# Reading side-chain replacements in an antibody against an ankyrin

Target, an ankyrin from Alteromonadaceae: MTDYNDQSNLQQRPALATQAIKTAIYNGDEVRLKALLTNEVFDELEKNHFVELAKESGNTNIVKLLEDTPATP

Starting antibody Fv: VH: QVQLVQSGAEVRKPGASTKVSCKASGYTFTDGATHWVRQAPGQGLEWMGIIFPLTGITTYAQKLQGRVTMTRDTSTSTVYMELSSLRSEDTAVYYCARLNLRSPPSDTNDDYWGQGTLVTVSS VL: QSVLTQPSSVSGTPGQRVTISCSGSSSNFEGSVVNWYQQLPGTAPKLLIYGNNNRPSGVPDRFSGSKSGTSASLAISGLQSEDEADYYCAAFDFLNFTVVFGGGTKLTVL

Predicted structure:
């Protein structure tokens, strides 16, 4: 059973973690990005935005990696 | 070929709003973000903000926070920039642009700019 | 508000090499890339240099860019009369997806 307090914590990703993900996307660092994504749960808006950031960087492998990452509606 | 075609020139009074459109063609609309840049007569370029077309997420220049709103319509491949509470210093040519800020090595990473829209704010 | 600093004007004669400087604070320049734009009167800006030192297709190799620390430079070798224009640097912040333009430099070809 999920703890109700834990659900509220899942919606507040630390700014440092978000910045690390954005940096890996921009640099095309697929290895680092995979590691950063392993323990994260994303909503659809967050995932789509990371995909958009990857498209701006032109890194097609990063775009695909992010598109394949599960997200909640 | 990539094209950004903007709506026509406008004249507005102080305190009014203006909404400029930018229709994109020649690329998949959701694959590229749109920037807005303005240039007052005889002045330099001023970045206004960016809109990401898939999510609609925006980031605005701090100077313009609270007065600018950027939206998009994916069904028409069109981006809109609305500037409210107009002042005489908002008189400028407004450009939409797809900016090449960074990309892998490729021959296809040029910028694309709209033709510009003159907005004149006068009493 | 942060603005990138460029000289207001630069001049040269045909065949000369000229440089245009662009400087910012360490907070808006470190970790950013710098683009350079050319603007002819009555037209939209044209990209000359992206990502500090890359030329898009169609830009002659006599245009080059560099960036070091809080400073960037556009160099134009073999100066030609059609190079007379306004030139802008722009810095892009990758974490926040914001852009800051320089004040612009008018290049006059004597």
């Amino acid at each position: 059973m999920t703890d109700y307090n834990d659900q509220s914590n899942l919606q507040q990703r630390p700014a440092l973690a978000t910045q690390a993900i954005k940096t890996a996307i921009y640099n095309g660092d697929e290895v680092r990005l995979k590691a950063l994504l392993t323990n994260e749960v994303f909503d659809e808006l967050e995932k789509n935005h990371f995909v958009e950031l990857a498209k701006e960087s032109g890194n097609t492998n990063i775009v695909k990696l992010l598109e394949d990452t599960p997200a909640t509606p | 070929q990539v094209q950004l075609v903007q709506s026509g020139a406008e004249v507005r009074k102080p305190g009014a709003s203006t909404k400029v459109s930018c229709k994109a063609s020649g690329y998949t609309f959701t694959d590229g973000a749109t920037h807005w840049v303005r240039q007052a007569p005889g002045q330099g370029l001023e970045w206004m903000g960016i809109i990401f077309p898939l999510t609609g997420i925006t980031t605005y220049a701090q100077k313009l926070q609270g007065r600018v709103t950027m939206t998009r319509d994916t069904s028409t491949s069109t981006v809109y920039m609305e500037l409210s509470s107009l002042r005489s210093e908002d008189t400028a040519v407004y450009y939409c642009a797809r900016l090449n800020l960074r990309s892998p090595p490729s021959d296809t990473n040029d910028d694309y700019w709209g033709q510009g829209t003159l907005v004149t704010v006068s009493s | 508000q942060s603005v990138l600093t460029q000289p207001s004007s630069v001049s040269g004669t045909p065949g000369q090499r000229v440089t245009i400087s662009c400087s910012g604070s360490s907070s808006n320049f470190e970790g950013s890339v710098v683009n350079w734009y050319q603007q002819l009167p009555g037209t939209a800006p044209k990209l000359l240099i992206y990502g500090n030192n890359n030329r898009p297709s169609g830009v002659p190799d006599r245009f080059s860019g560099s960036k070091s620390g809080t400073s960037a430079s556009l160099a134009i070798s073999g100066l030609q009369s059609e190079d007379e224009a306004d030139y802008y640097c722009a810095a892009f912040d990758f974490l926040n997806f914001t852009v800051v333009f320089g004040g612009g430099t008018k290049l006059t070809v004597l």

The site is almost entirely helical. One stretch supplies Gln19, Lys22, Thr23, Tyr26 and Asn27. Another supplies Leu45, Asn48, His49, Glu52, Leu53, Lys55, Glu56 and Ser57, followed by Gly58 in a loop. At the start, heavy-chain CDR-H1 and CDR-H2 face the second stretch, CDR-H3 reaches target Tyr26, and light-chain CDR-L3 spans both stretches.

All structures here are models, and every gain, loss or tie is calculated rather than measured. Residues are numbered sequentially along each chain, not by an antibody convention. Each variant is built from and compared with the reference, the best design up to that point.

## 1. Heavy-chain F52N

F52N is predicted to impair binding severely. In CDR-H2, Phe52 rests against target His49, Glu52 and Leu53, whereas with asparagine the complex cannot be modelled reliably. A small polar amide probably cannot replace the broad nonpolar face that the ring offers these residues. Phe52 stays.

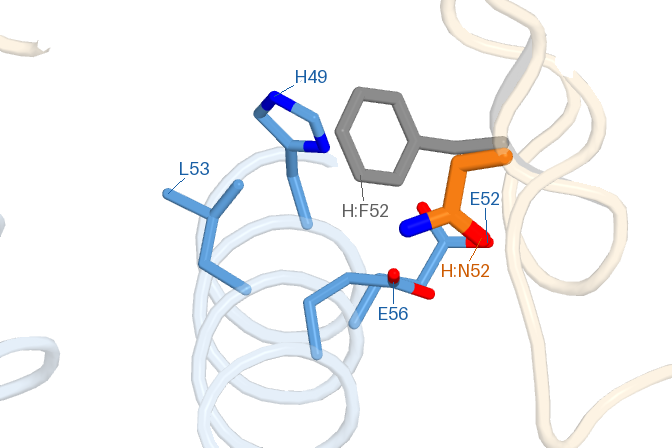
Heavy-chain F52N overlaid on the reference pose near target His49, Glu52, Leu53 and Glu56, with the old side chain gray, the new one orange and target residues blue. Dashes in these pictures mark polar contacts in a single prediction; the description keeps to bonds found in a majority of the models.

## 2. Heavy-chain D31S/L54G/T55S and light-chain V33I

With D31S/L54G/T55S and V33I together, the modelled interface deteriorates sharply, and no dependable arrangement emerges. In the reference, heavy-chain Asp31 forms a salt bridge with target Lys55. Leu54 and Thr55 cover Asn48 and hydrogen-bond to Glu52, while light-chain Val33 only grazes Tyr26. Removing a charge and trimming CDR-H2 could both be costly, but their effects cannot be separated. The set is dropped.

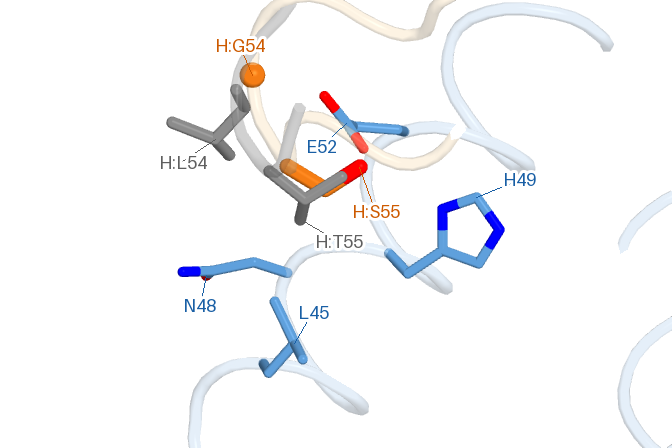
Heavy-chain L54G/T55S overlaid on the reference pose beside target Leu45, Asn48, His49 and Glu52.

## 3. Heavy-chain D31I/S103T and light-chain F94Y/F97I

Combining D31I/S103T with F94Y/F97I is predicted to impair binding greatly. Isoleucine cannot keep the heavy-chain Asp31 salt bridge, and Ser103 had only marginal contact with target Ser57. In the light chain, Phe94 lay against Tyr26, and Phe97 against Leu53 and Glu56. Lost charge pairing or altered ring packing may be responsible, but the variant's placement is too uncertain to tell. None is kept.

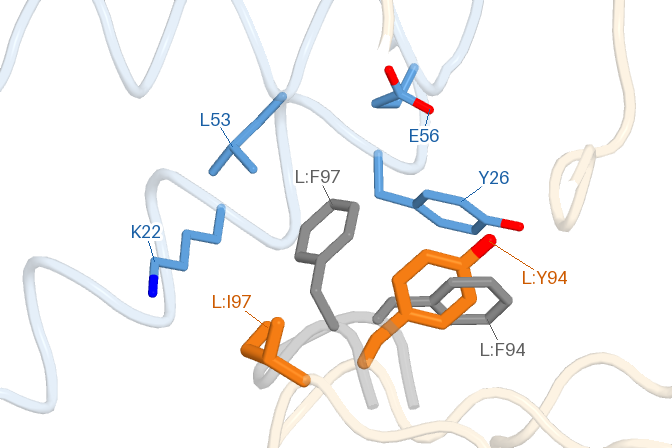
Light-chain F94Y/F97I overlaid on the reference pose with target Lys22, Tyr26, Leu53 and Glu56.

## 4. Heavy-chain S103R

The modelled interface improves with S103R. Where this CDR-H3 serine merely brushed target Ser57, arginine lies against Tyr26 and hydrogen-bonds to Asn27. Its long chain and hydrogen-donating tip seem well suited to an aromatic ring beside an amide. Nearby, heavy-chain Leu101 gains a backbone hydrogen bond to Tyr26, and Arg102 now meets Ser57 and Gly58. This variant becomes the reference.

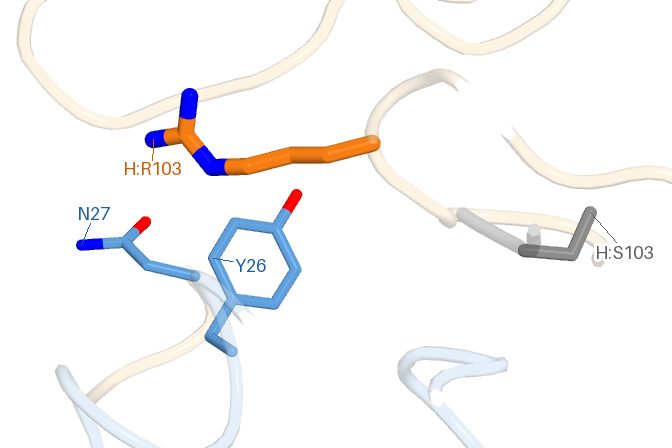
Heavy-chain S103R beside target Tyr26 and Asn27, with the earlier binder overlaid on the new pose.

## 5. Heavy-chain L54I

L54I leaves predicted binding essentially unchanged. Like leucine, isoleucine contacts target Asn48 and Glu52 and keeps the backbone hydrogen bond to Glu52. That bond uses the main chain, which may explain why moving a side-chain branch matters so little. The reference retains Leu54.

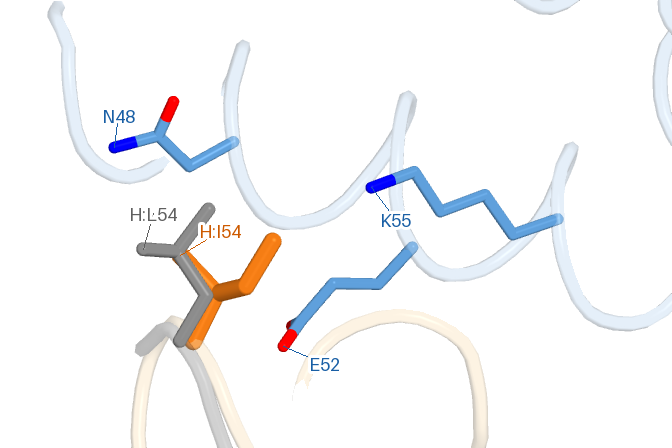
Heavy-chain L54I with target Asn48, Glu52 and Lys55.

## 6. Heavy-chain F52R

Predicted binding suffers badly with F52R. Arginine might seem a natural partner for target Glu52, yet the model finds no convincing way to seat the antibody. Phe52 also covers His49 and Leu53, and a flexible, charged side chain is probably a poor substitute on that surface. The replacement is discarded.

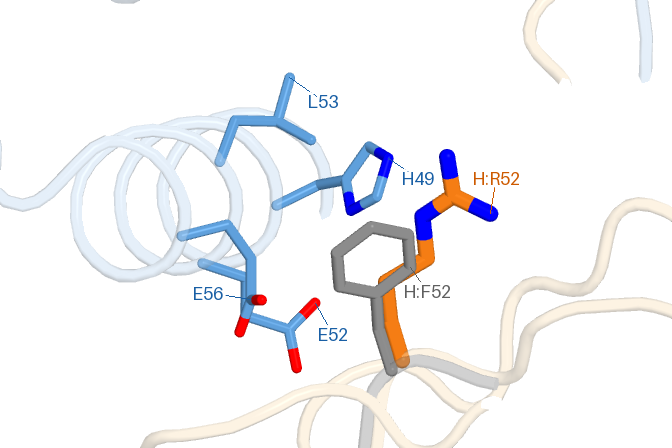
Heavy-chain F52R overlaid on the reference pose near target His49, Glu52, Leu53 and Glu56.

## 7. Light-chain L95Y

L95Y is predicted to impair binding. Leu95 in CDR-L3 sits against target Gln19 and Lys22, with a backbone hydrogen bond to Lys22. Tyrosine gives these up and touches Thr23 instead, while heavy-chain Arg103 loses its hydrogen bond to Asn27. The larger, rigid ring apparently does not fit where leucine did. Leu95 remains.

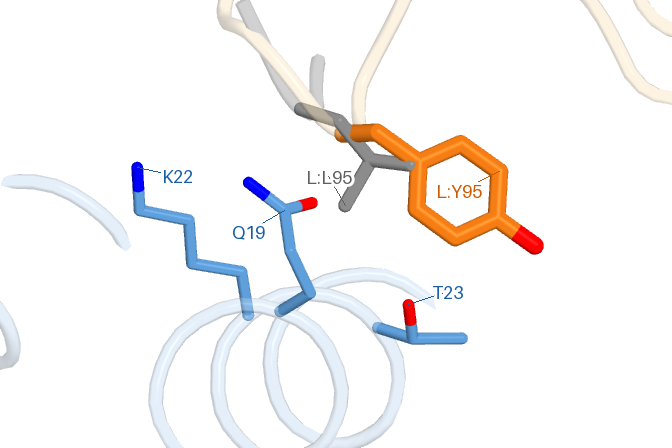
Light-chain L95Y beside target Gln19, Lys22 and Thr23.

## 8. Heavy-chain D31W/F52R/P53T/L54Y

Under D31W/F52R/P53T/L54Y, the modelled interface deteriorates drastically, leaving no trustworthy binding geometry. Tryptophan removes the charge that paired with target Lys55, threonine replaces a proline at the fringe of Glu52, and tyrosine adds bulk near Asn48. F52R was already very damaging alone, so little can be learned about its companions. The reference stands.

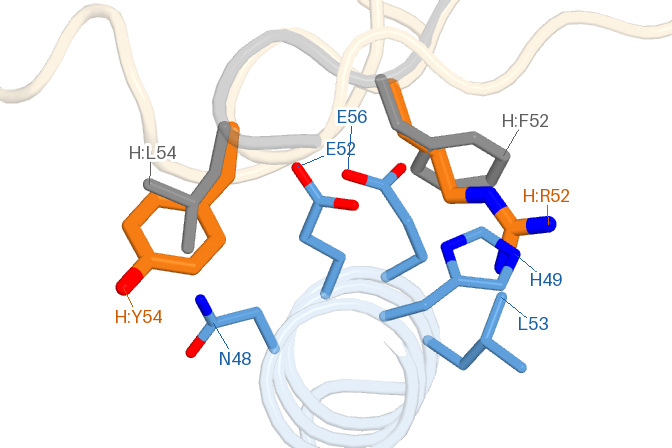
Heavy-chain F52R/L54Y overlaid on the reference pose with target Asn48, His49, Glu52, Leu53 and Glu56.

## 9. Heavy-chain R103Y

R103Y is predicted to impair binding heavily. Tyrosine touches target Asn27 but reproduces neither arginine's hydrogen bond to it nor the packing against Tyr26. The antibody shifts, and heavy-chain Leu101 loses its backbone hydrogen bond to Tyr26. Taken with the serine comparison, this suggests that the position needs flexible reach and a suitable donor, rather than size alone. Arg103 is retained.

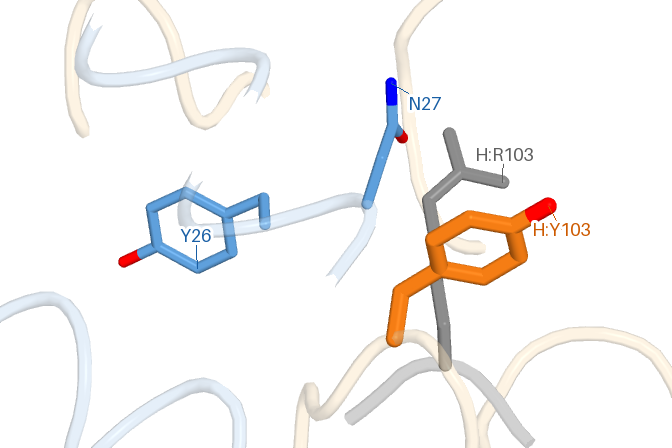
Heavy-chain R103Y with target Tyr26 and Asn27.

## 10. Heavy-chain G32R

G32R is predicted to improve binding. Glycine at this CDR-H1 position hardly reaches target Glu56, whereas arginine lies along it and forms a salt bridge. The likely benefit is charge complementarity, with heavy-chain Asp31 and Arg32 now matching the adjacent target Lys55 and Glu56. The replacement joins S103R in the reference.

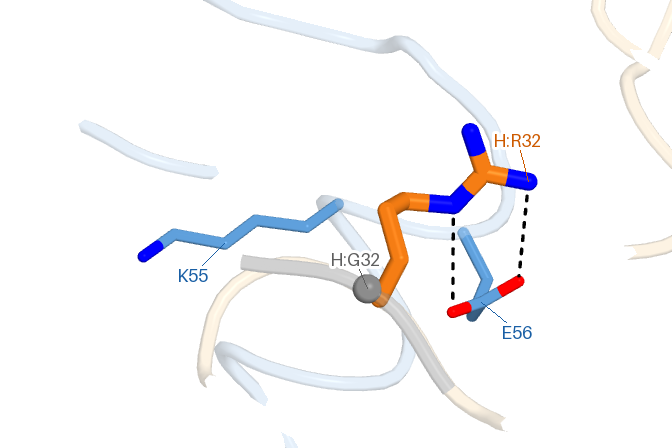
Heavy-chain G32R beside target Lys55 and Glu56.

## 11. Heavy-chain T55H

The modelled interface deteriorates with T55H. Threonine nestles among target Leu45, Asn48, His49 and Glu52, bonding to Glu52 through both backbone and side chain. Histidine hydrogen-bonds to Asn48 and Glu52 but loses the backbone bond and the contacts with Leu45 and His49.

The antibody also moves. Heavy-chain Ile57 gains contact with Asn48 and light-chain Phe94 with Lys22, but heavy-chain Phe52 leaves His49 and Leu53, and Asp31 no longer rests against Lys55. The bulkier ring seems to buy its new bond at the expense of the surrounding fit. Thr55 stays.

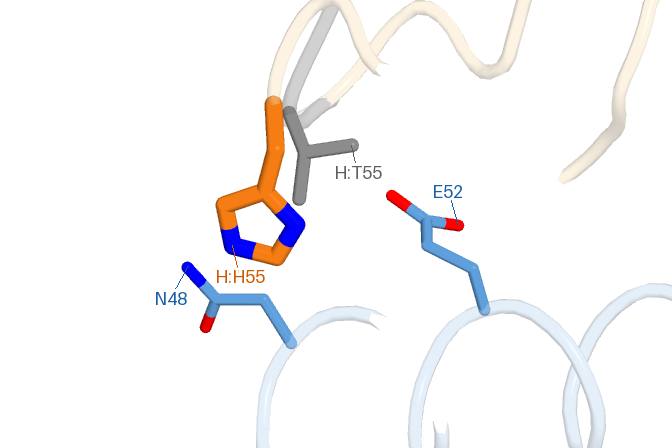
Heavy-chain T55H near target Asn48 and Glu52, with the earlier binder overlaid on the new pose.

## 12. Heavy-chain F52Y/T55E and light-chain L95A/N96G

F52Y/T55E together with L95A/N96G is predicted to impair binding profoundly, and the antibody's position becomes uncertain. The heavy chain gains a hydroxyl on the ring that covered target His49 and Leu53, plus a negative charge near Glu52. The light chain loses most of the leucine that met Gln19 and Lys22, along with an asparagine skimming Lys22. Charge repulsion and lost packing are both plausible, though neither is isolated. Nothing carries forward.

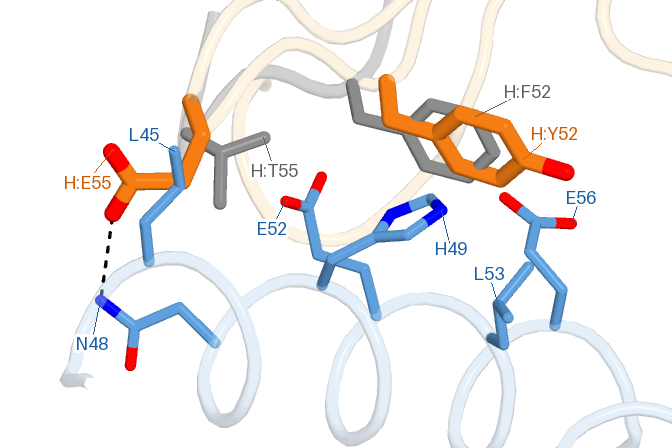
Heavy-chain F52Y/T55E with target Leu45, Asn48, His49, Glu52, Leu53 and Glu56.

## 13. Heavy-chain F52H

F52H brings a steep decline in predicted binding, with no credible model of the complex. Histidine preserves a flat ring, but one that is smaller and more polar than phenylalanine's. Alongside the asparagine and arginine results, this suggests that the patch around target His49 and Leu53 needs a sizeable hydrophobic face. Phe52 is kept.

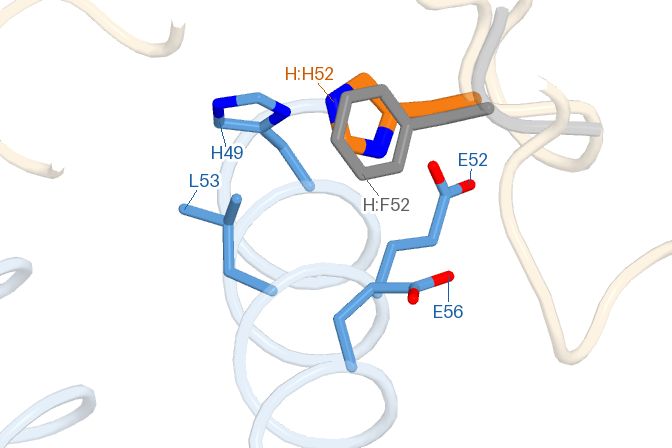
Heavy-chain F52H overlaid on the reference pose near target His49, Glu52, Leu53 and Glu56.

## 14. Heavy-chain P104N and light-chain S32E/V33I/F92L

With P104N and S32E/V33I/F92L, the modelled interface improves. Heavy-chain position 104 and light-chain position 32 make no persistent target contact before or after. Light-chain Ile33 and Leu92 lie against target Tyr26, as valine and phenylalanine did, and light-chain Phe97 gains contact with Ser57.

A better fit around Tyr26 is possible, but the contacts do not clearly explain the gain, and no single replacement can be credited. V33I also appeared in the poorly performing variant 2, which shows how little a combination reveals about one member. The whole set enters the reference.

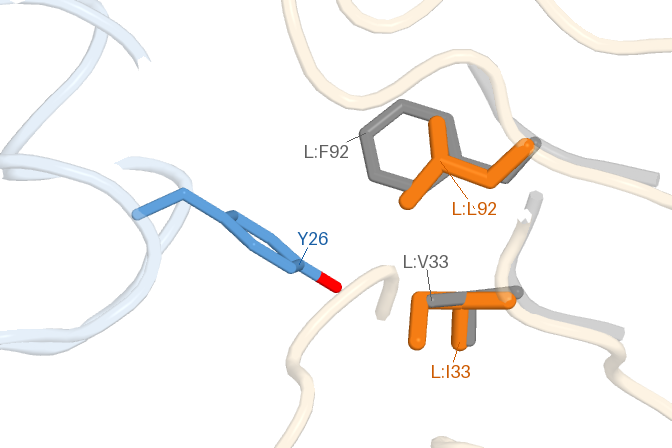
Light-chain V33I/F92L beside target Tyr26.

## 15. Heavy-chain R32S

R32S is predicted to impair binding. Serine loses the salt bridge and makes only glancing contact with target Glu56, much as glycine did. Farther away, heavy-chain Arg103 loses a backbone hydrogen bond to Tyr26, light-chain Leu92 leaves that ring, and light-chain Asn96 loses a hydrogen bond to Lys22. Both small residues fall short of arginine, supporting the inference that length and positive charge matter here. Arg32 stays.

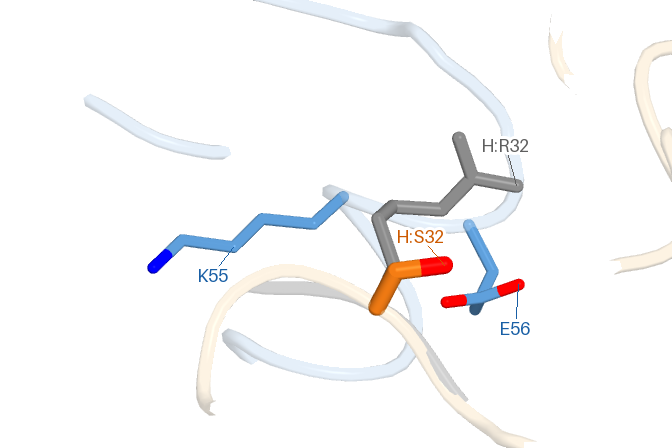
Heavy-chain R32S with target Lys55 and Glu56.

## The resulting design and the target's preferences

Variant 14 is the best overall, carrying heavy-chain G32R/S103R/P104N and light-chain S32E/V33I/F92L. Its interface is modelled with confidence, and its predicted binding is far better than that of the starting antibody.

Final sequence: VH: QVQLVQSGAEVRKPGASTKVSCKASGYTFTDRATHWVRQAPGQGLEWMGIIFPLTGITTYAQKLQGRVTMTRDTSTSTVYMELSSLRSEDTAVYYCARLNLRRNPSDTNDDYWGQGTLVTVSS VL: QSVLTQPSSVSGTPGQRVTISCSGSSSNFEGEIVNWYQQLPGTAPKLLIYGNNNRPSGVPDRFSGSKSGTSASLAISGLQSEDEADYYCAALDFLNFTVVFGGGTKLTVL

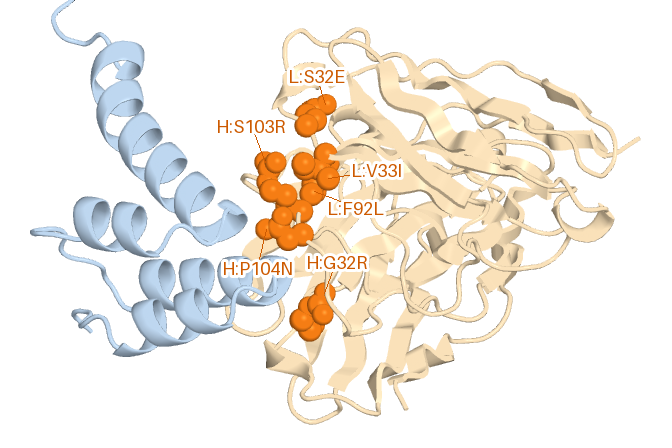
The whole final complex, with the target pale blue, the antibody pale orange and side chains that differ from the start as orange spheres.

The predictions favor a closely fitted heavy-chain CDR-H2, with phenylalanine at 52 over target His49 and Leu53, compact threonine at 55 bonding to Glu52, and leucine or isoleucine at 54. They also favor arginine at heavy-chain 32, opposite Glu56, and at 103, reaching Tyr26 and Asn27. Heavy-chain Asp31 complements Lys55, although it is never replaced alone.

On the light chain, the models prefer leucine to tyrosine at 95, beside target Gln19 and Lys22. Hydrophobic Ile33, Leu92, Phe94 and Phe97 surround Tyr26 in the final model, though their individual contributions are untested.

The predictions argue against polar or charged substitutes for heavy-chain Phe52, small residues at heavy-chain 32, and the rings tried at heavy-chain 55 and 103 or light-chain 95. They favor extending side chains from lightly engaged positions toward complementary target groups while preserving the packing already in place.